The target was a bacterial metallopeptidase family protein.

Target sequence: MTRERFTKLVEEALREIPRRFRDEMKNVAVIVEDEPPAHILAEMEIEPPDSLFGLYQGTPLPERSWGYGNTLPDRISIYQGPIEDACEDDEEIRDCVAETVIHEFGHYFGMDEDQIEEIEEKYWRGESLDEI

Starting binder sequence: GAFTLRTVYNLLRLIFADPVLRRADGRNRIVYFRLRGRDYRAVVRVDDGMLIVRVYDRDGRLVAFFVLINPEPENPDELDLDIDADLLR

All structures were computed, and every binding outcome was a prediction drawn from them rather than a measurement.

## Candidate 1

The binder received Leu68Trp/Asn70Glu/Glu72Ser. In strand 5, Leu68 had rested on target Ala29; in the following loop, Asn70 had hydrogen-bonded to the target backbone at Arg22, Asp23, Met25 and Asn27, and Glu72 had contacted target Asn27. Predicted affinity stayed about the same, and the starting design remained the running best. Trp68 reached target Asn27 and Pro73, perhaps offsetting the bonds lost at positions 70 and 72.

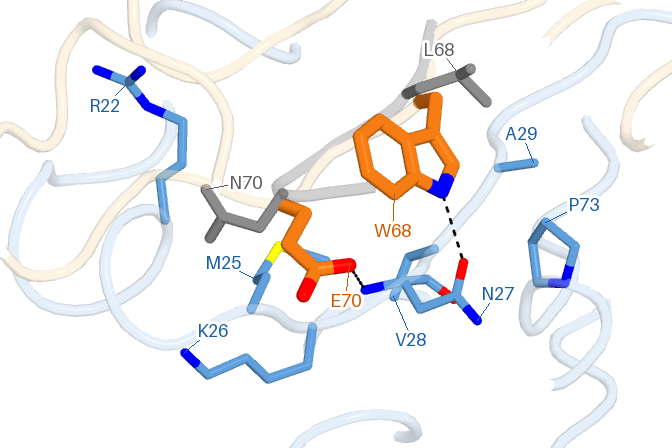
Asn70Glu and Leu68Trp near target Asn27, Ala29 and Pro73, with old side chains gray, new ones orange and target residues blue. Here and below, any dashes link polar atoms that lie close in one sampled model; the text goes by what most predictions agree on, which may be fewer bonds.

## Candidate 2

In Ile15Glu/Ala17Pro/Leu62Gln/Ile69Phe, the first two residues had lacked stable contacts. Loop residue Leu62 had touched target Arg3 and Glu4, and strand residue Ile69 target Arg22, Met25 and Phe105. Predicted affinity rose, and this became the running best. Phe69 additionally reached target Leu14, Gln62 hydrogen-bonded to target Thr7, and Glu15, in helix 1, formed a salt bridge with target Arg75. Fuller hydrophobic packing and new polar pairings plausibly helped, but no replacement was isolated.

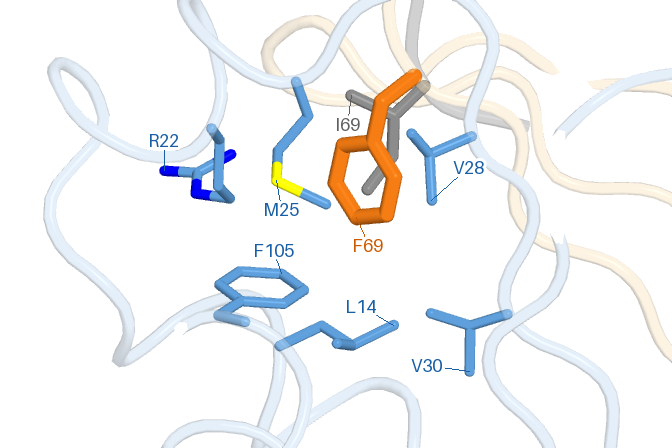
Ile69Phe among target Leu14, Arg22, Met25 and Phe105.

## Candidate 3

Asp47Glu lengthened a strand 3 residue that had paired with target Arg15 while lying near the like-charged target Glu11. The binder was predicted to bind about as before, and the replacement was dropped. Glu47 kept both relationships, which probably explained the tie.

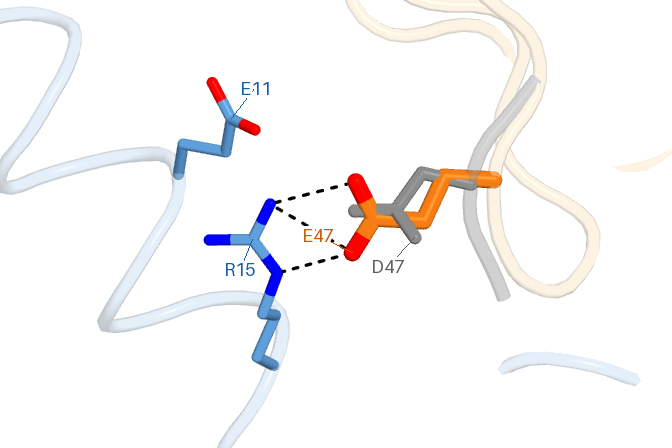
Asp47Glu beside target Glu11 and Arg15.

## Candidate 4

Glu72Asp shortened a loop residue that had contacted target Asn27 and Gly69 and bonded to the backbone of target Asn70 and Thr71. The replacement reduced predicted affinity and was rejected. Asp72 only grazed target Asn27, and binder helix 1 lost packing against target Leu72 and Pro73, suggesting an effect beyond the loop itself.

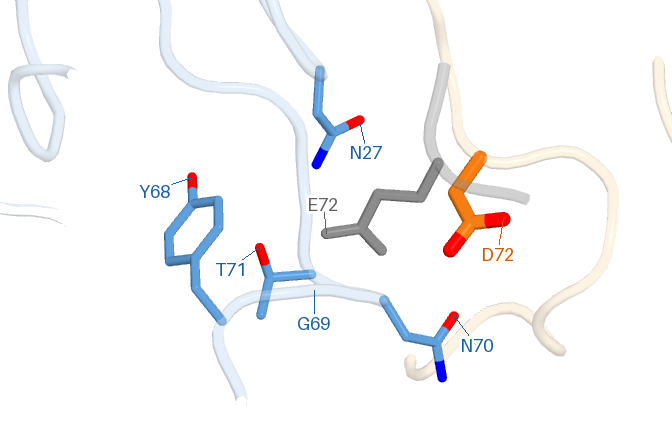
Glu72Asp near target Asn27, Gly69, Asn70 and Thr71.

## Candidate 5

Glu15Asp altered the helix residue that had bridged to target Arg75, near target Glu33. Predicted affinity went down, leaving the running best unchanged. Asp15 made no stable contact, and the helix met target Leu72 and Pro73 through different residues. Aspartate is shorter and less suited to helices, which may have disturbed this segment.

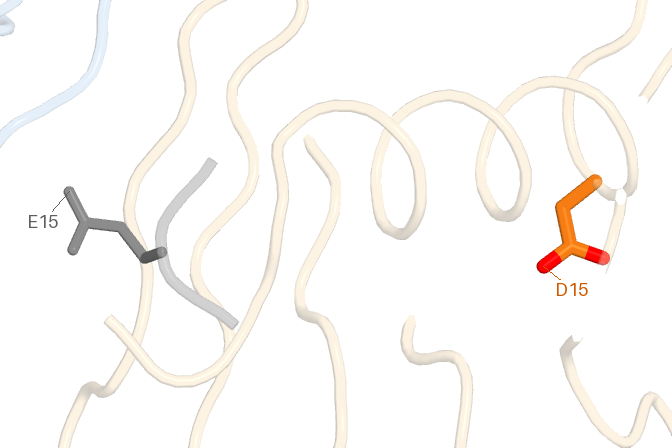
Glu15Asp, with the old binder laid onto the new pose and no target residue close enough to draw.

## Candidate 6

Pro71Ala changed a loop residue that had only brushed target Asn27. Predicted affinity stayed about level with the running best, which was retained. Ala71 had no lasting contact, and binder residues 69 and 70 each lost a hydrogen bond to the target backbone, apparently at little net cost.

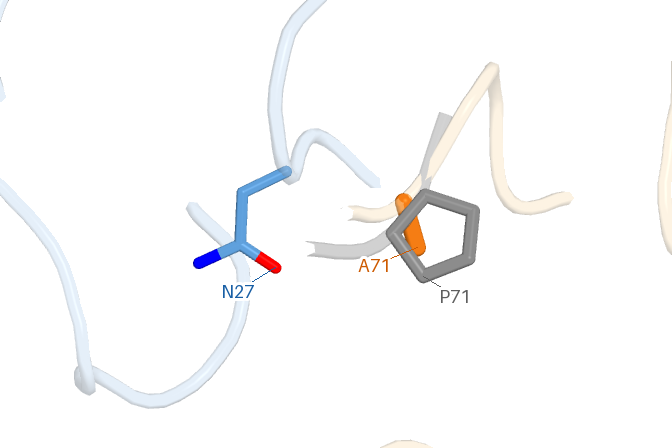
Pro71Ala near target Asn27.

## Candidate 7

Asp48Asn neutralized a loop residue that had formed salt bridges with target Arg19 and Arg22. The binder was expected to bind much as before, and Asp48 was kept. Asn48 hydrogen-bonded to target Arg19 and preserved a backbone bond to Arg22, so a neutral polar group seemed sufficient.

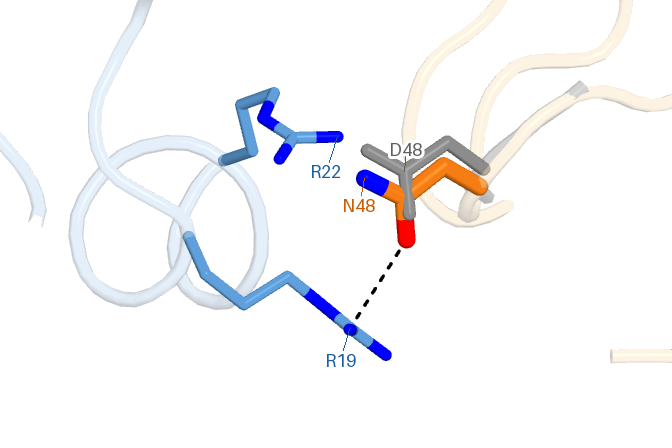
Asp48Asn beside target Arg19 and Arg22.

## Candidate 8

The next set was Leu11Met/Asp48Asn/Phe65Val/Val67Ser. Leu11 had been marginal, and Asp48 had engaged the two target arginines. In strand 5, Phe65 had covered target Thr7, Val10, Glu11 and Val32, while Val67 had touched target Leu14 and paired with the Val30 backbone. The set sharply reduced predicted affinity and was discarded. No reliable binding arrangement emerged. Since Asp48Asn alone had been neutral, the loss of hydrophobic bulk from strand 5 was a likely cause.

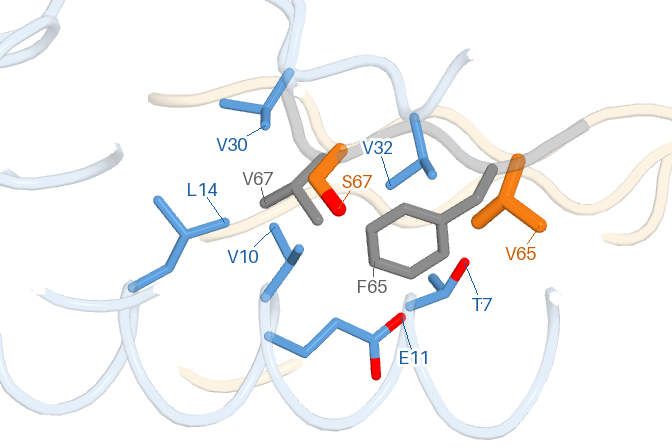
Phe65Val and Val67Ser with target Thr7, Val10, Leu14, Val30 and Val32.

## Candidate 9

Arg13Leu/Asp48Ser/Phe65Tyr changed a helix contact with target Leu72, the arginine-binding loop residue and the ring over target Val10 and Val32. Predicted affinity went down, and none was kept. Tyr65 retained most packing and hydrogen-bonded to target Glu11, but Leu13 disengaged and Ser48 scarcely reached the arginines. Those losses may have outweighed the new bond.

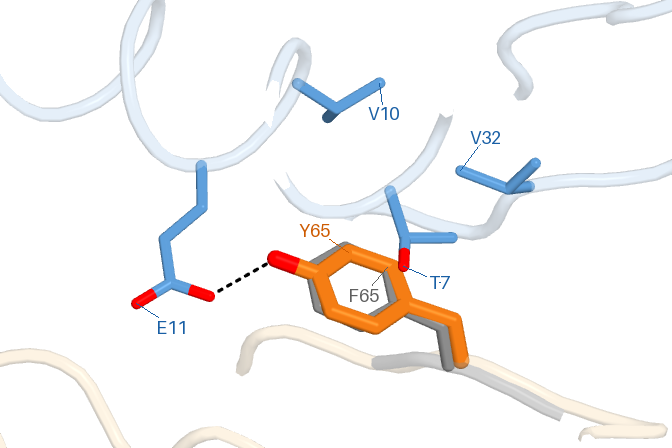
Phe65Tyr among target Thr7, Val10, Glu11 and Val32.

## Candidate 10

Leu14Ile/Asp47Arg/Tyr56Lys/Phe65Leu involved residues that had contacted, respectively, target Pro73 and Arg75, Arg15, Glu4 (faintly), and the Val10/Val32 patch. Predicted affinity fell relative to the running best, which stood. Ile14 moved onto target Ile31 and Arg75, Arg47 lay near the like-charged target Arg15, and Lys56 made no stable contact. Leu65 missed target Glu11 and Val32, so poorer coverage may have contributed.

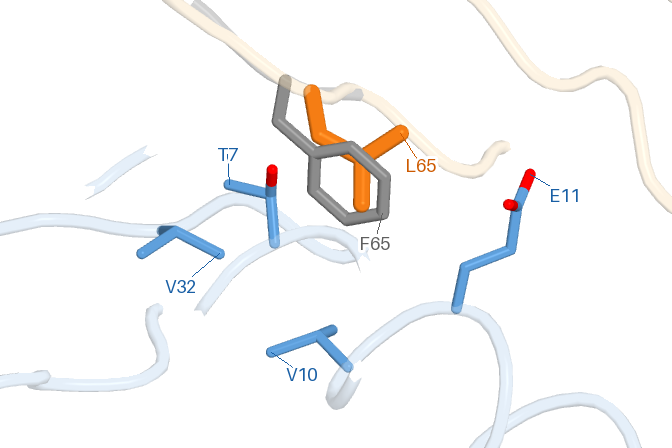
Phe65Leu with target Thr7, Val10, Glu11 and Val32.

## Candidate 11

Pro71Arg placed a long, charged side chain where proline had skimmed target Asn27. The binder was predicted to bind less readily, and the replacement was rejected. Arg71 was equally peripheral, so local contacts did not explain the decline, although binder helix 1 again shifted against target Leu72 and Pro73.

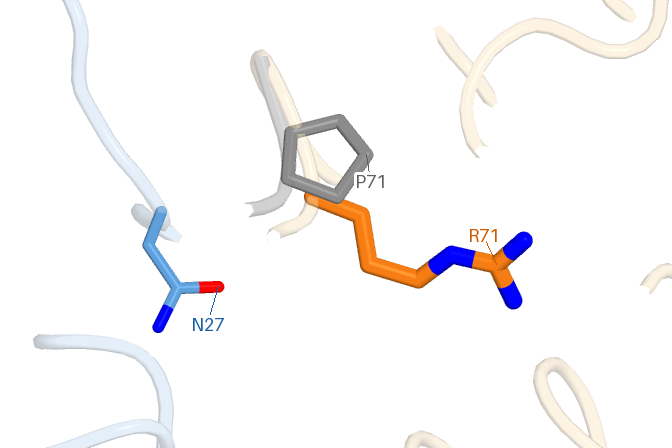
Pro71Arg near target Asn27.

## Candidate 12

In Arg13Glu/Glu15Asp/Phe65Trp/Phe66Ser, the helix residues had contacted target Leu72 and Arg75, Phe65 the Val10/Val32 patch, and Phe66 target Ile31. The combination lowered predicted affinity and was dropped. Trp65 spread further across the target, but Ser66 traded Ile31 packing for a hydrogen bond to the target Val30 backbone, and both helix positions disengaged. Glu15Asp had been unfavorable alone, so tryptophan could not be judged separately.

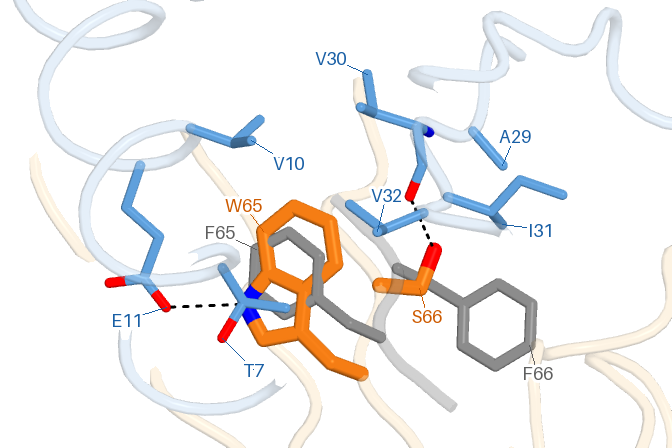
Phe65Trp and Phe66Ser with target Val10, Glu11, Val30, Ile31 and Val32.

## Candidate 13

Glu15Ile/Gln62Glu/Glu72Asp altered the partners of target Arg75, of Glu4 and Thr7, and of the Gly69–Thr71 stretch, respectively. Predicted affinity went down, and the running best stood. Ile15 and Asp72 made little or no contact, while Glu62 kept the bond to target Thr7 but brought negative charge beside target Glu4. Repulsion may have added to the known penalty of Glu72Asp.

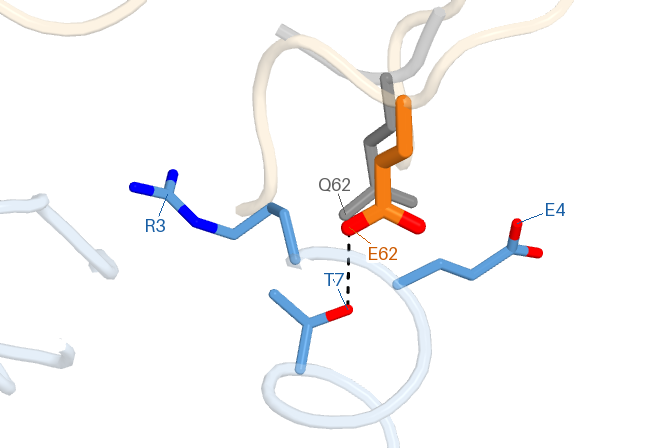
Gln62Glu near target Arg3, Glu4 and Thr7.

## Candidate 14

The binder received Phe66Trp/Leu68Met/Phe69Gln/Glu72Arg. Phe66 had lain on target Ile31, Leu68 on target Asn27, Ala29 and Pro73, Phe69 in the target's Leu14/Met25/Phe105 pocket, and Glu72 along its Gly69–Thr71 stretch. Predicted affinity fell steeply, and the set was discarded. Trp66 kept its contact, Met68 lost target Ala29, and Arg72 disengaged. Gln69 bonded to target Arg22 and Asp23 but gave up the pocket and its backbone pairing, probably the largest loss.

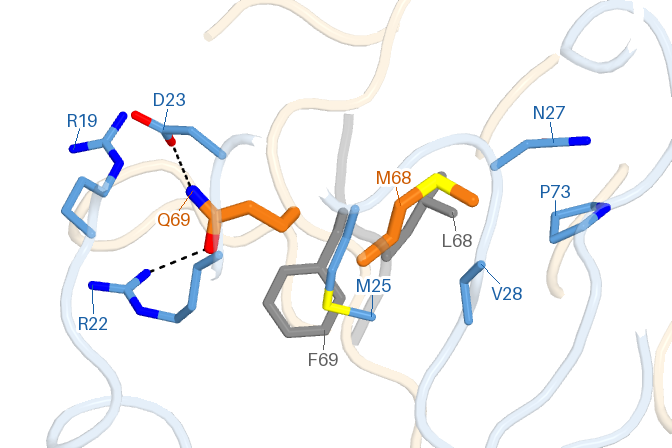
Phe69Gln and Leu68Met with target Arg22, Asp23, Met25, Asn27 and Pro73.

## Candidate 15

Asp47Lys reversed the charge lying between target Glu11 and Arg15. The binder was predicted to bind more readily and became the running best. Lys47 leaned on target Arg15 despite their like charges. Binder Asp48 took over the salt bridge to that arginine, Met50 regained target Leu14, and Glu15 lost its bridge to target Arg75. The gain may have come from this rearrangement rather than from a direct lysine interaction.

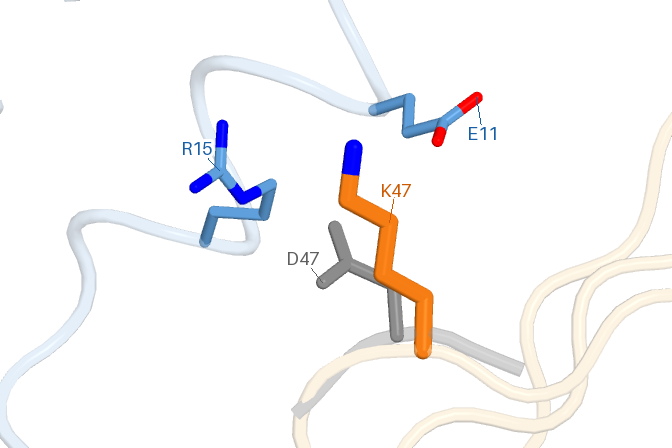
Asp47Lys beside target Glu11 and Arg15.

## Candidate 16

Gly26Asn/Lys47Asp/Pro71Ala combined a reversion beside target Arg15 with two loop changes, where Gly26 had lacked stable contacts and Pro71 had grazed target Asn27. The set enhanced predicted affinity and was carried forward. Asp47 recovered its bridge to target Arg15, and binder Asp48 paired with target Arg19 and Arg22. Neither Asn26 nor Ala71 engaged the target. Because lysine had previously outperformed aspartate, these contacts did not readily explain the gain; an indirect loop effect was possible.

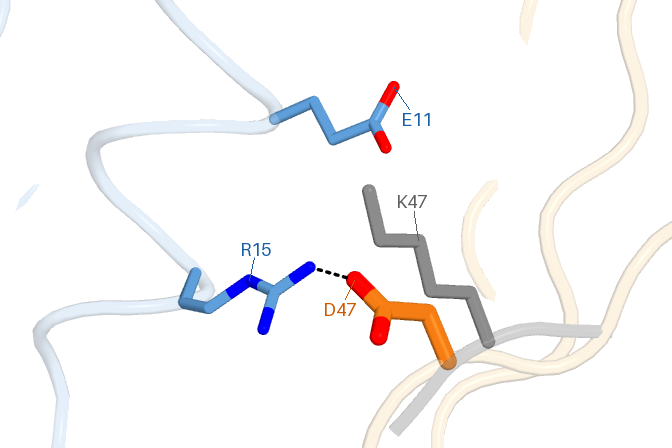
Lys47Asp beside target Glu11 and Arg15.

## Candidate 17

Glu72Asp was applied to the new running best, in which Glu72 had no stable target contact. Predicted affinity went down, and glutamate was retained. Asp72 also made no contact, so the repeated penalty may have reflected loop conformation rather than lost bonds.

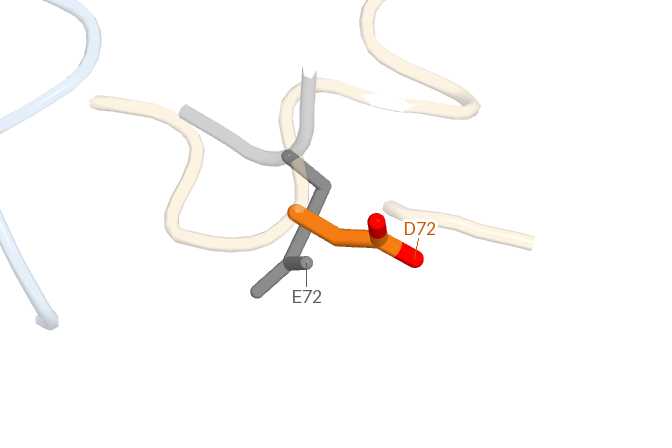
Glu72Asp, with no target residue close enough to draw.

## Candidate 18

In Leu11Met/Glu15Leu/Arg54His/Phe69Tyr, the two helix residues had been marginal. Arg54, in strand 4, had bonded to the target Thr7 backbone and bridged to target Glu11, and Phe69 had occupied the pocket. Predicted affinity fell, and the set was rejected. Leu15 gained packing on target Ile31 and Glu33, but His54 lost both bonds and Tyr69 no longer reached target Leu14. Either loss could have contributed.

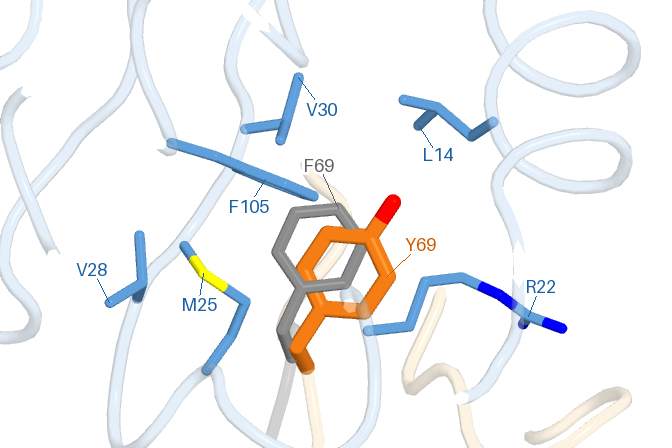
Phe69Tyr among target Leu14, Arg22, Met25, Val30 and Phe105.

## Final design

Candidate 16 was the overall best, with a confidently modelled interface and far better predicted binding than the start. It carried Ile15Glu/Ala17Pro/Gly26Asn/Leu62Gln/Ile69Phe/Pro71Ala.

Final sequence: GAFTLRTVYNLLRLEFPDPVLRRADNRNRIVYFRLRGRDYRAVVRVDDGMLIVRVYDRDGRQVAFFVLFNAEPENPDELDLDIDADLLR

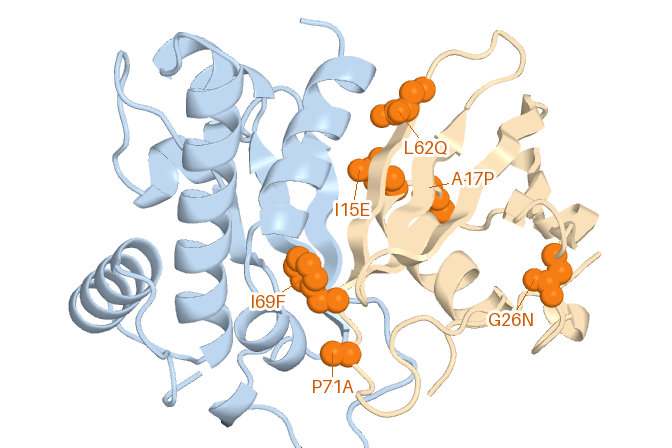
The final complex, with the target pale blue, the binder pale orange and side chains that differ from the start as orange spheres.

The predictions favored a hydrophobic binder strand paired with the target backbone at Val28 and Val30. Binder Phe65 covered target Val10 and Val32, Phe66 and Leu68 lay on target Ile31 and Ala29, Val67 met target Leu14, and Phe69 filled the Leu14/Met25/Phe105 pocket. Both steep declines involved smaller or polar residues along this strand, though always alongside other replacements.

Around it, the favored designs had binder Arg45 and Arg54 pairing with target Glu11, neutral Gln62 bonding to target Thr7, and Arg13 and Leu14 resting on target Leu72 and Pro73. Binder position 48 accepted Asp or Asn beside the target arginines, and position 47 tolerated either charge. The clearest replacements to avoid, each predicted to weaken binding on its own, were Glu15Asp, Pro71Arg and Glu72Asp.